The starting design is a 114-residue nanobody modelled against N-(5'-phosphoribosyl)anthranilate isomerase from Flavobacteriales. It sits on a patch made mostly of loops, using all three CDRs and part of its framework.

Target sequence: MVIKVCGLNDINNINQLMNLNLDLMGLIFYNKSPRFFDLNFLPKSTKKYVGVFVNESIEVIKNKVRKYNLEYVQLHGDESKDFCEEISAFCKVIKAFRIDENFKMSETEIYSNHCKYYLFDTLTKSYGGSGEKFNWDVLLNYNHKKEFILSGGISLESTKEIVNIKKKLPKLIGIDINSKFEIIPGLKNTEKIKKFIKSIK

Starting design: QVQLVESGGGLVQAEGSLRLSCLVSGDISRIYRMGWYRQAPGKQREFVARIYILGITRYADSVRGRFTISKDNSKKTLYLQMGSLQPEDTAVYYCRLLSGGLYWGQGTQVTVSS

Structure prediction before any mutation:
């Protein structure tokens, strides 16, 4: 199972996380987020970086991909399928959907050929990751072929629920953790992250 | 709508000291992080120092051990104490905070002569 840690902007956190059994390191380039990545330098890493953007211009995204050698661009706003296609010409795309009780999985179909993975954020309408989670039962209606990452309010206490729902969701390939693993917004609690990785792997 | 005003820059001899101040128009006690950046001529703006709401500090490698960031919530002021200054520290210094958006000061010039 892929493990992504998002909202990294502290150099000590990044250096510590490189040595853990995780797969993806998320950098948020949305300046209204309390987890906005505002360092102008990254240490070399054997882990893959994901740039997270919300309704950003292609020129800015392209510059960040080059500057930080991003493996993925995560589009977490209202980006169109055509925008996803444009980005896919130069970087792997993760298209995020903010899921509530009214979300129709059919809305994802037009993106299927323009991204590598979906990401389903089970938090409500705020950009920037508030850390609140709602019922995952809406995901049981997912019957499409695109592999997806589950995000939104995941905590150390979510471990059993994740293991159980993965058995029912063959396209769930990864999980994304952020706010429930912080000392404060933007500063990760690496001890909690270690415990979580051990409990899932 | 938040305003940031830097002061305390100037000309100083190598090995000298300066203290920069950043006066903020609003309450800083609830801001998760604030920091100092600098921009030398012809270079990109770079991170210098950061302070988190809980008092944890971070520094760029080039200034660690020489610079100290601090804040005074009651005075709504962020500080950068700069010691052992070198000519390569010459830059415009900006304070910055993140509070529902990115807010920058206008900057203060620091010039270190040899």
């Amino acid at each position: 199972m892929v493990i992504k840690v998002c909202g990294l902007n502290d150099i000590n956190n990044i250096n510590q996380l490189m040595n853990l059994n995780l797969d993806l390191m998320g950098l948020i380039f949305y300046n209204k987020s309390p987890r906005f990545f505002d360092l102008n330098f990254l240490p070399k890493s054997t882990k893959k970086y994901v740039g997270v953007f919300v309704n950003e211009s292609i020129e800015v995204i392209k510059n960040k991909v080059r500057k930080y050698n991003l493996e993925y661009v995560q589009l977490h706003g209202d980006e169109s399928k055509d925008f996803c296609e444009e980005i896919s010409a130069f970087c792997k795309v993760i298209k995020a959907f903010r899921i509530d009780e009214n979300f129709k999985m059919s809305e994802t179909e037009i993106y299927s050929n323009h991204c590598k993975y979906y990401l389903f954020d089970t938090l409500t309408k705020s950009y920037g990751g508030s850390g609140e989670k709602f019922n995952w039962d809406v995901l049981l209606n997912y019957n499409h072929k695109k592999e997806f990452i589950l995000s939104g309010g995941i905590s150390l206490e979510s471990t059993k629920e994740i293991v159980n729902i993965k058995k029912k969701l063959p396209k769930l390939i990864g999980i994304d953790i952020n706010s429930k693993f912080e000392i404060i917004p933007g500063l990760k609690n690496t001890e909690k992250i270690k415990k979580f990785i051990k409990s899932i792997k | 709508q938040v305003q940031l005003v830097e002061s305390g820059g100037g000309l100083v001899q190598a090995e000298g000291s300066l203290r920069l101040s950043c006066l903020v128009s609003g309450d800083i006690s609830r801001i998760y992080r604030m920091g100092w950046y600098r921009q030398a001529p012809g270079k990109q703006r770079e991170f210098v120092a950061r302070i988190y709401i809980l008092g944890i500090t971070r520094y760029a490698d080039s200034v660690r051990g020489r610079f100290t960031i601090s804040k005074d919530n009651s005075k709504k002021t962020l500080y950068l104490q700069m010691g052992s200054l070198q000519p390569e520290d010459t830059a415009v210094y900006y304070c910055r905070l993140l509070s529902g958006g990115l807010y920058w000061g206008q900057g203060t010039q620091v010039t270190v002569s040899s």

Numbering runs sequentially along each chain and follows no antibody scheme. The binder's Arg33, Tyr37, Arg50 and Arg96 gather around the target's Asp38, while CDR2 meets the target's Asp10 and the hydrophobic pair Ile184 and Leu187. All structures here are predicted, and every binding outcome is computed from them rather than measured.

## Mutant 1

The binder's Arg50 (CDR2) and Arg96 (CDR3) both form salt bridges with target Asp38, and Arg50 also hydrogen-bonds to target Asn9. With R50N and R96N, would the complex be more or less stable?

Result: Much less stable, by prediction, with no reliable pose. Short, neutral asparagines probably serve the acidic site poorly, though either mutation could be responsible.

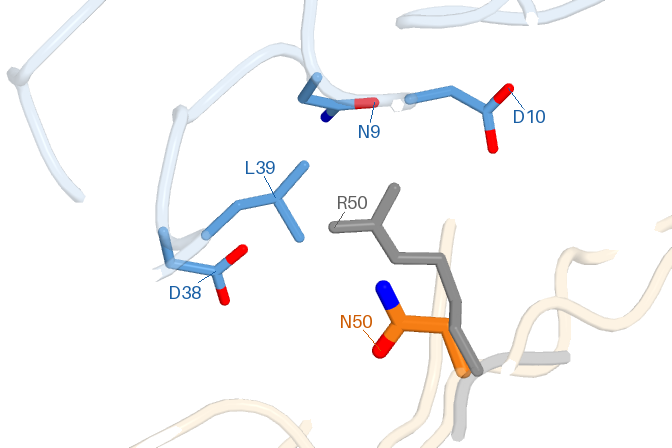
R50N beside target Asn9, Asp10, Asp38 and Leu39, with the old side chain gray, the new one orange and target residues blue. Dashes in these pictures mark polar contacts in a single prediction; the discussion ignores those that don't recur across predictions.

## Mutant 2

Arg58 in CDR2 forms a salt bridge with target Asp10 and rests against target Asn12. Is the R58K mutant going to bind worse?

Result: Yes, far worse in the prediction, and its placement is uncertain. Lysine keeps the charge, so charge alone does not seem to be what this position needs.

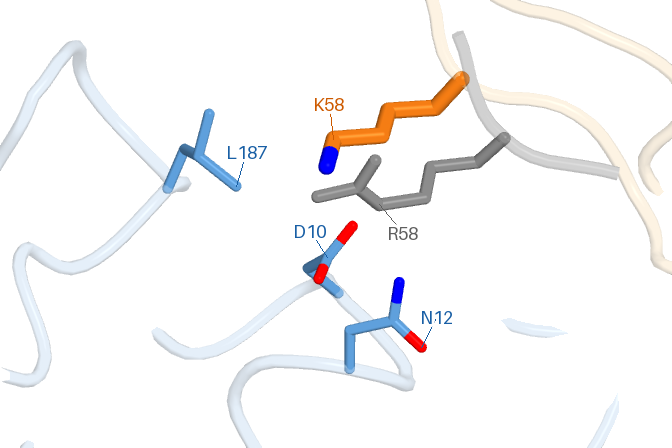
R58K with target Asp10, Asn12 and Leu187.

## Mutant 3

Tyr52 in CDR2 hydrogen-bonds to the target's Asp10 and lies against its Ile184 and Leu187. Is Y52F favourable or unfavourable for binding?

Result: Predicted to be unfavourable, with no dependable pose. Phenylalanine keeps the ring but lacks the hydroxyl, suggesting that the bond to Asp10 matters.

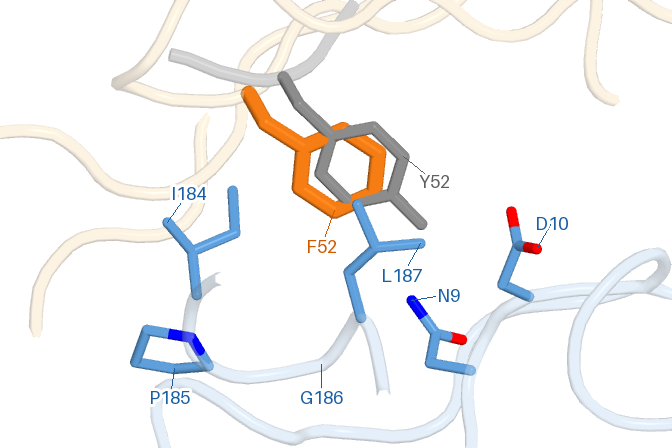
Y52F near target Asp10, Ile184 and Leu187.

## Mutant 4

Leu98 in CDR3 sits against target Pro34 and Phe36. Does the L98Y mutant hold the target more tightly?

Result: Seemingly yes, as modelled. Tyr98 lies along target Lys32, Ser33 and Pro34 and hydrogen-bonds to the Lys32 backbone, although binder Arg33 loses a hydrogen bond to target Asn9. A longer side chain may reach this loop better. L98Y enters the parent sequence.

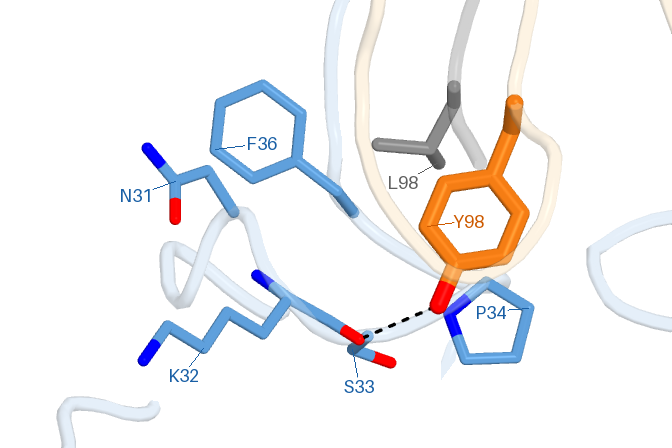
L98Y beside target Lys32, Ser33, Pro34 and Phe36.

## Mutant 5

Ile53 in CDR2 touches target Ile184, and binder Tyr98 lines the target's Lys32–Pro34 loop. Would I53V with Y98M make the complex more or less stable?

Result: About equally stable in the model, so the parent sequence stands. Val53 still meets Ile184, while Met98 trades the tyrosine's contacts for target Phe36. That hydrophobic contact may offset the lost hydrogen bond, but the two mutations could also mask each other.

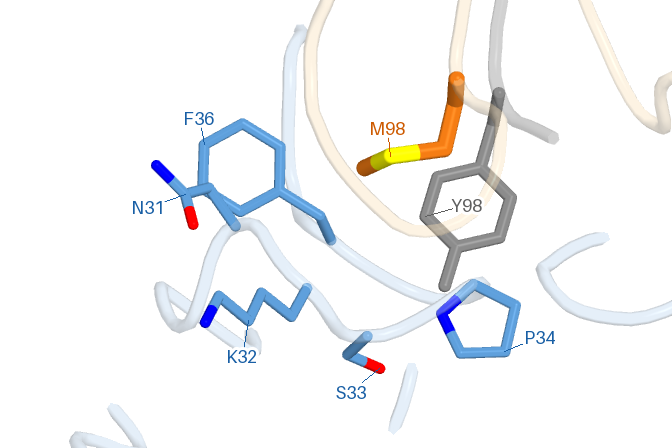
Y98M beside target Lys32, Ser33, Pro34 and Phe36.

## Mutant 6

Arg33 in CDR1 pairs with the target's Asp38 and hydrogen-bonds to its backbone at Pro34 and Phe36. Ile56 in CDR2 only grazes target Leu187. Will the mutant carrying R33K and I56H bind worse?

Result: Yes, predicted binding is far worse, and no clear pose emerges. Lysine probably cannot reproduce the spread of hydrogen bonds from arginine's guanidinium group, though His56 may contribute too.

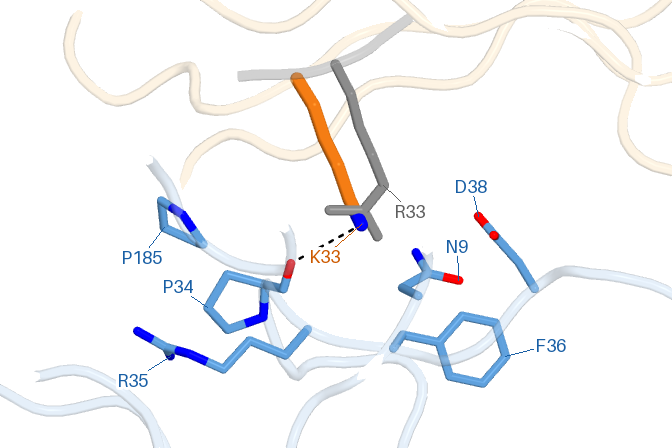
R33K near target Pro34, Phe36 and Asp38.

## Mutant 7

The binder's Ile53 leans on target Ile184. Is I53M favourable or unfavourable for binding?

Result: Neither; it looks neutral in the prediction and is not kept. Met53 also meets Ile184, so one flexible hydrophobic chain can apparently stand in for the branched one.

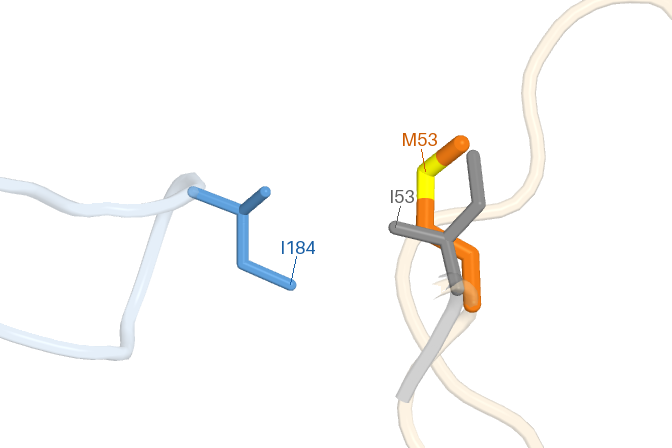
I53M next to target Ile184.

## Mutant 8

The binder's Arg33 links target Asp38 with the backbone of target Pro34 and Phe36. Does the R33L mutant hold on more tightly?

Result: Seemingly not; its predicted grip loosens sharply, leaving no trustworthy pose. Leucine's side chain offers neither charge nor hydrogen bonds, which likely explains the loss.

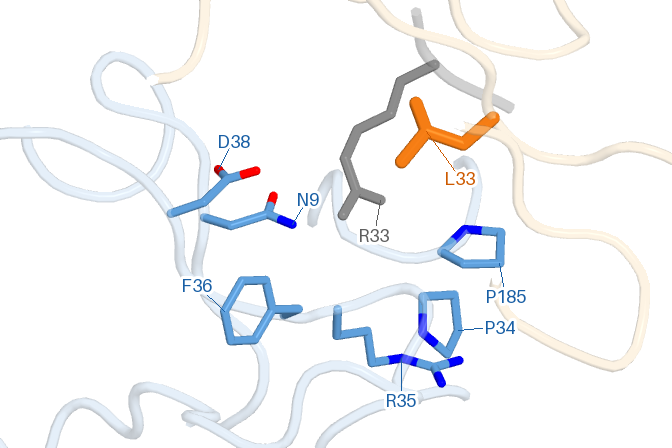
R33L near target Pro34, Phe36 and Asp38.

## Mutant 9

The binder's Arg33 and Arg50 each contact both Asp38 and the backbone of the target. If R33G and R50Y went in, would the complex be more or less stable?

Result: Far less stable, as computed, with no settled placement. Removing two positive charges probably leaves Asp38 poorly partnered, though each mutation's share is unknown.

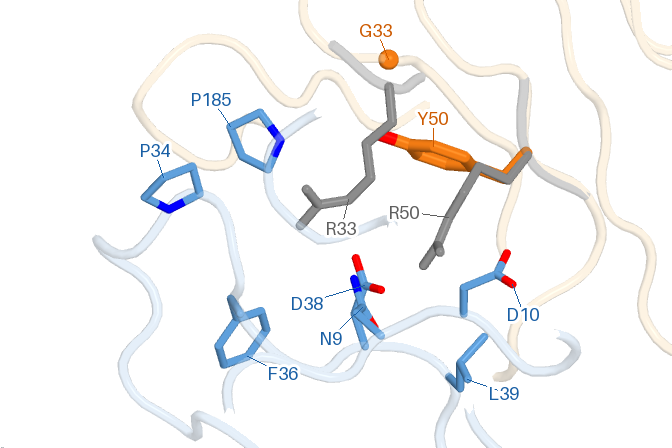
R33G and R50Y laid onto the parent's pose, near target Asn9, Pro34, Phe36 and Asp38.

## Mutant 10

The binder's Ile53 makes a hydrophobic contact with target Ile184. Is the I53H mutant going to bind worse?

Result: Yes, it is expected to bind worse. His53 only brushes Ile184, and its rigid, polar ring may fit awkwardly here.

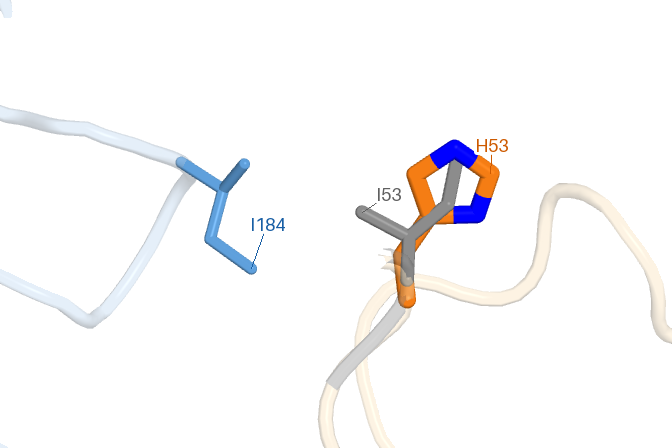
I53H next to target Ile184.

## Mutant 11

The binder's Tyr52 spans target Asp10, Ile184 and Leu187. Is Y52W favourable or unfavourable for binding?

Result: Strongly unfavourable in the model. Trp52 keeps the Ile184 contact but loses Leu187 and the hydrogen bond to Asp10. Together with Y52F, this suggests that the site suits both tyrosine's shape and its hydroxyl.

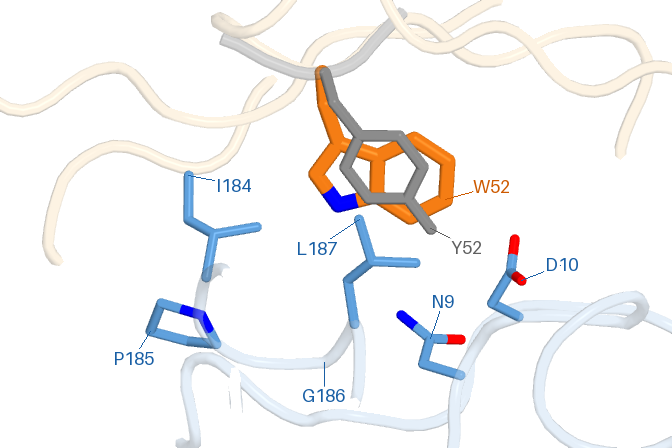
Y52W near target Asp10, Ile184 and Leu187.

## Mutant 12

Tyr32 in CDR1 rests on target Pro185, and binder Ile53 on target Ile184. Does the mutant with Y32N and I53T hold the target more tightly?

Result: Seemingly yes, by prediction. Asn32 hydrogen-bonds to the Pro185 backbone, while the small Thr53 hardly reaches Ile184. The new bond may outweigh the lost packing, but neither mutation is tested alone. Both join the parent sequence.

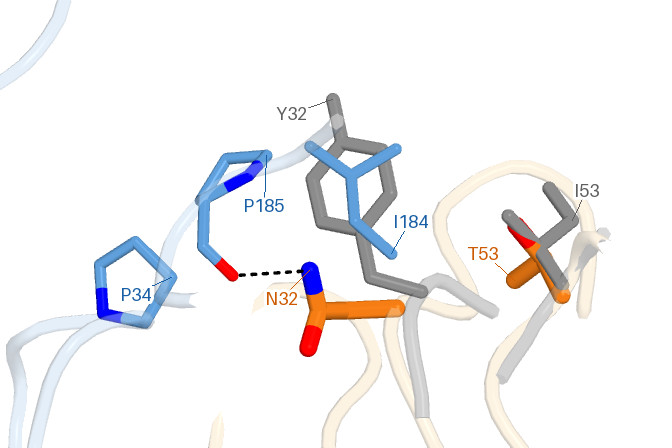
Y32N and I53T with target Pro34, Ile184 and Pro185.

## Mutant 13

The binder's Asn32 bonds to the backbone of target Pro185. Its Arg50 engages target Asp38 and the backbone of target Asn9. Would N32Q with R50L make the complex more or less stable?

Result: Much less stable in the prediction, with no reliable pose. Leucine cannot make arginine's polar contacts, and glutamine may overreach the backbone. Either could account for the drop.

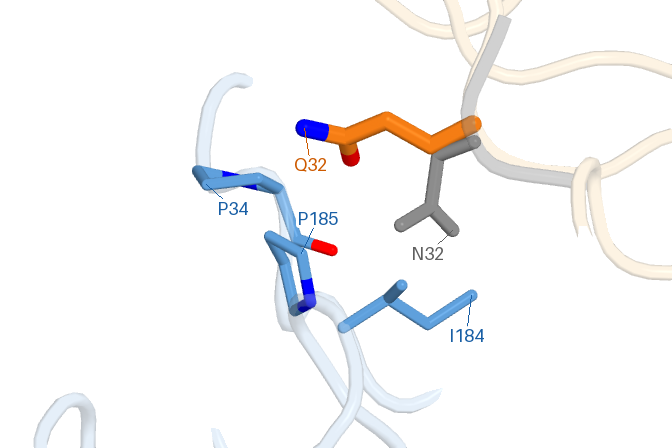
N32Q with target Pro34, Ile184 and Pro185.

## Mutant 14

The binder's Arg50 bridges the target's Asp38 and Asn9 backbone. Will a mutant with R50N alone bind worse?

Result: Yes, far worse, as modelled. Asn50 makes no lasting contact with the target, presumably because it is too short and lacks the charge. This mutation could be enough to explain Mutant 1.

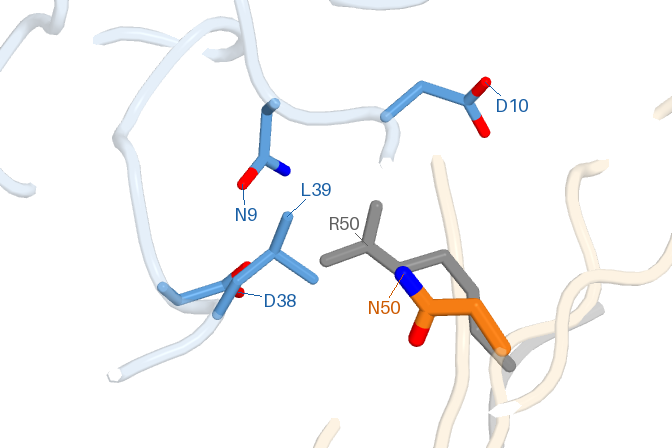
R50N beside target Asn9, Asp10, Asp38 and Leu39.

## Mutant 15

The binder's Arg33 engages target Pro34, Phe36 and Asp38, while Leu54 in CDR2 touches target Ile184. Is R33I with L54I favourable or unfavourable for binding?

Result: Predicted to be very unfavourable. Ile54 retains Ile184, but Ile33 merely skims target Pro34 and Pro185, and binder Tyr37 loses its hydrogen bond to the Asp38 backbone. Given R33L, the missing arginine is the likelier cause.

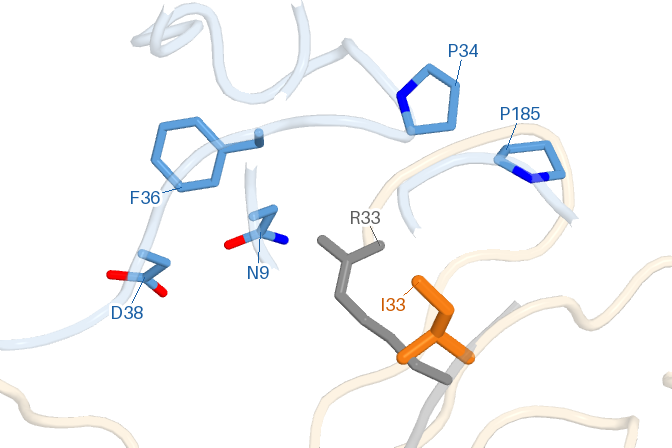
R33I near target Pro34, Phe36, Asp38 and Pro185.

## Mutant 16

The binder's Arg58 forms a salt bridge with target Asp10 and touches target Asn12. Its Arg96 forms another with target Asp38. Does the mutant with R58S and R96S hold on more tightly?

Result: Seemingly yes; the modelled grip tightens, and both mutations are kept. Ser58 hydrogen-bonds to Asp10, Ser96 has no consistent contact, and binder Ile56 now settles against target Leu187. Small side chains may ease crowding or repulsion on an arginine-rich face, which lysine at 58 would not do. The contacts do not fully explain a gain despite two lost salt bridges, and neither mutation can take sole credit.

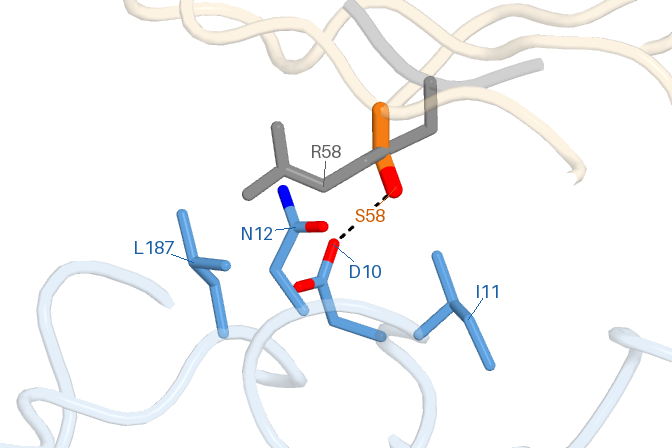
R58S with target Asp10, Ile11, Asn12 and Leu187.

## What the target wants

The best design carries Y32N, I53T, R58S, R96S and L98Y. It is predicted to bind far better than the starting design, with a confidently modelled interface.

Final design: QVQLVESGGGLVQAEGSLRLSCLVSGDISRINRMGWYRQAPGKQREFVARIYTLGITSYADSVRGRFTISKDNSKKTLYLQMGSLQPEDTAVYYCSLYSGGLYWGQGTQVTVSS

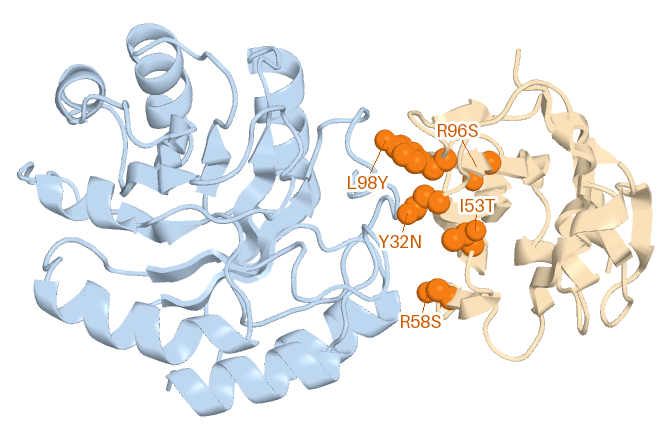
The final complex, with the target pale blue, the binder pale orange and side chains that differ from the start as orange spheres.

The predictions favour arginine at binder positions 33 and 50, each pairing with target Asp38 while hydrogen-bonding to the target's backbone. They also favour tyrosine at 52, which joins target Asp10 to the hydrophobic Ile184 and Leu187. The binder's Leu54 and Ile56 add packing there. Framework residues Tyr37, Gln44, Arg45 and Phe47 meet target Asp38, Lys67, Asn40 and Leu39 respectively, though no mutant tests them.

Around this core, the models favour Tyr98 and Asn32, both bonding to target backbone, and serines at 58 and 96. Of these, only Tyr98 shows its benefit alone. Position 53 accepts methionine and, in paired mutations, valine or threonine.

The predictions argue against replacing Arg33 or Arg50, exchanging Tyr52 for phenylalanine or tryptophan, and placing histidine at 53 or lysine at 58. This target appears to reward well-placed arginines more than overall positive charge.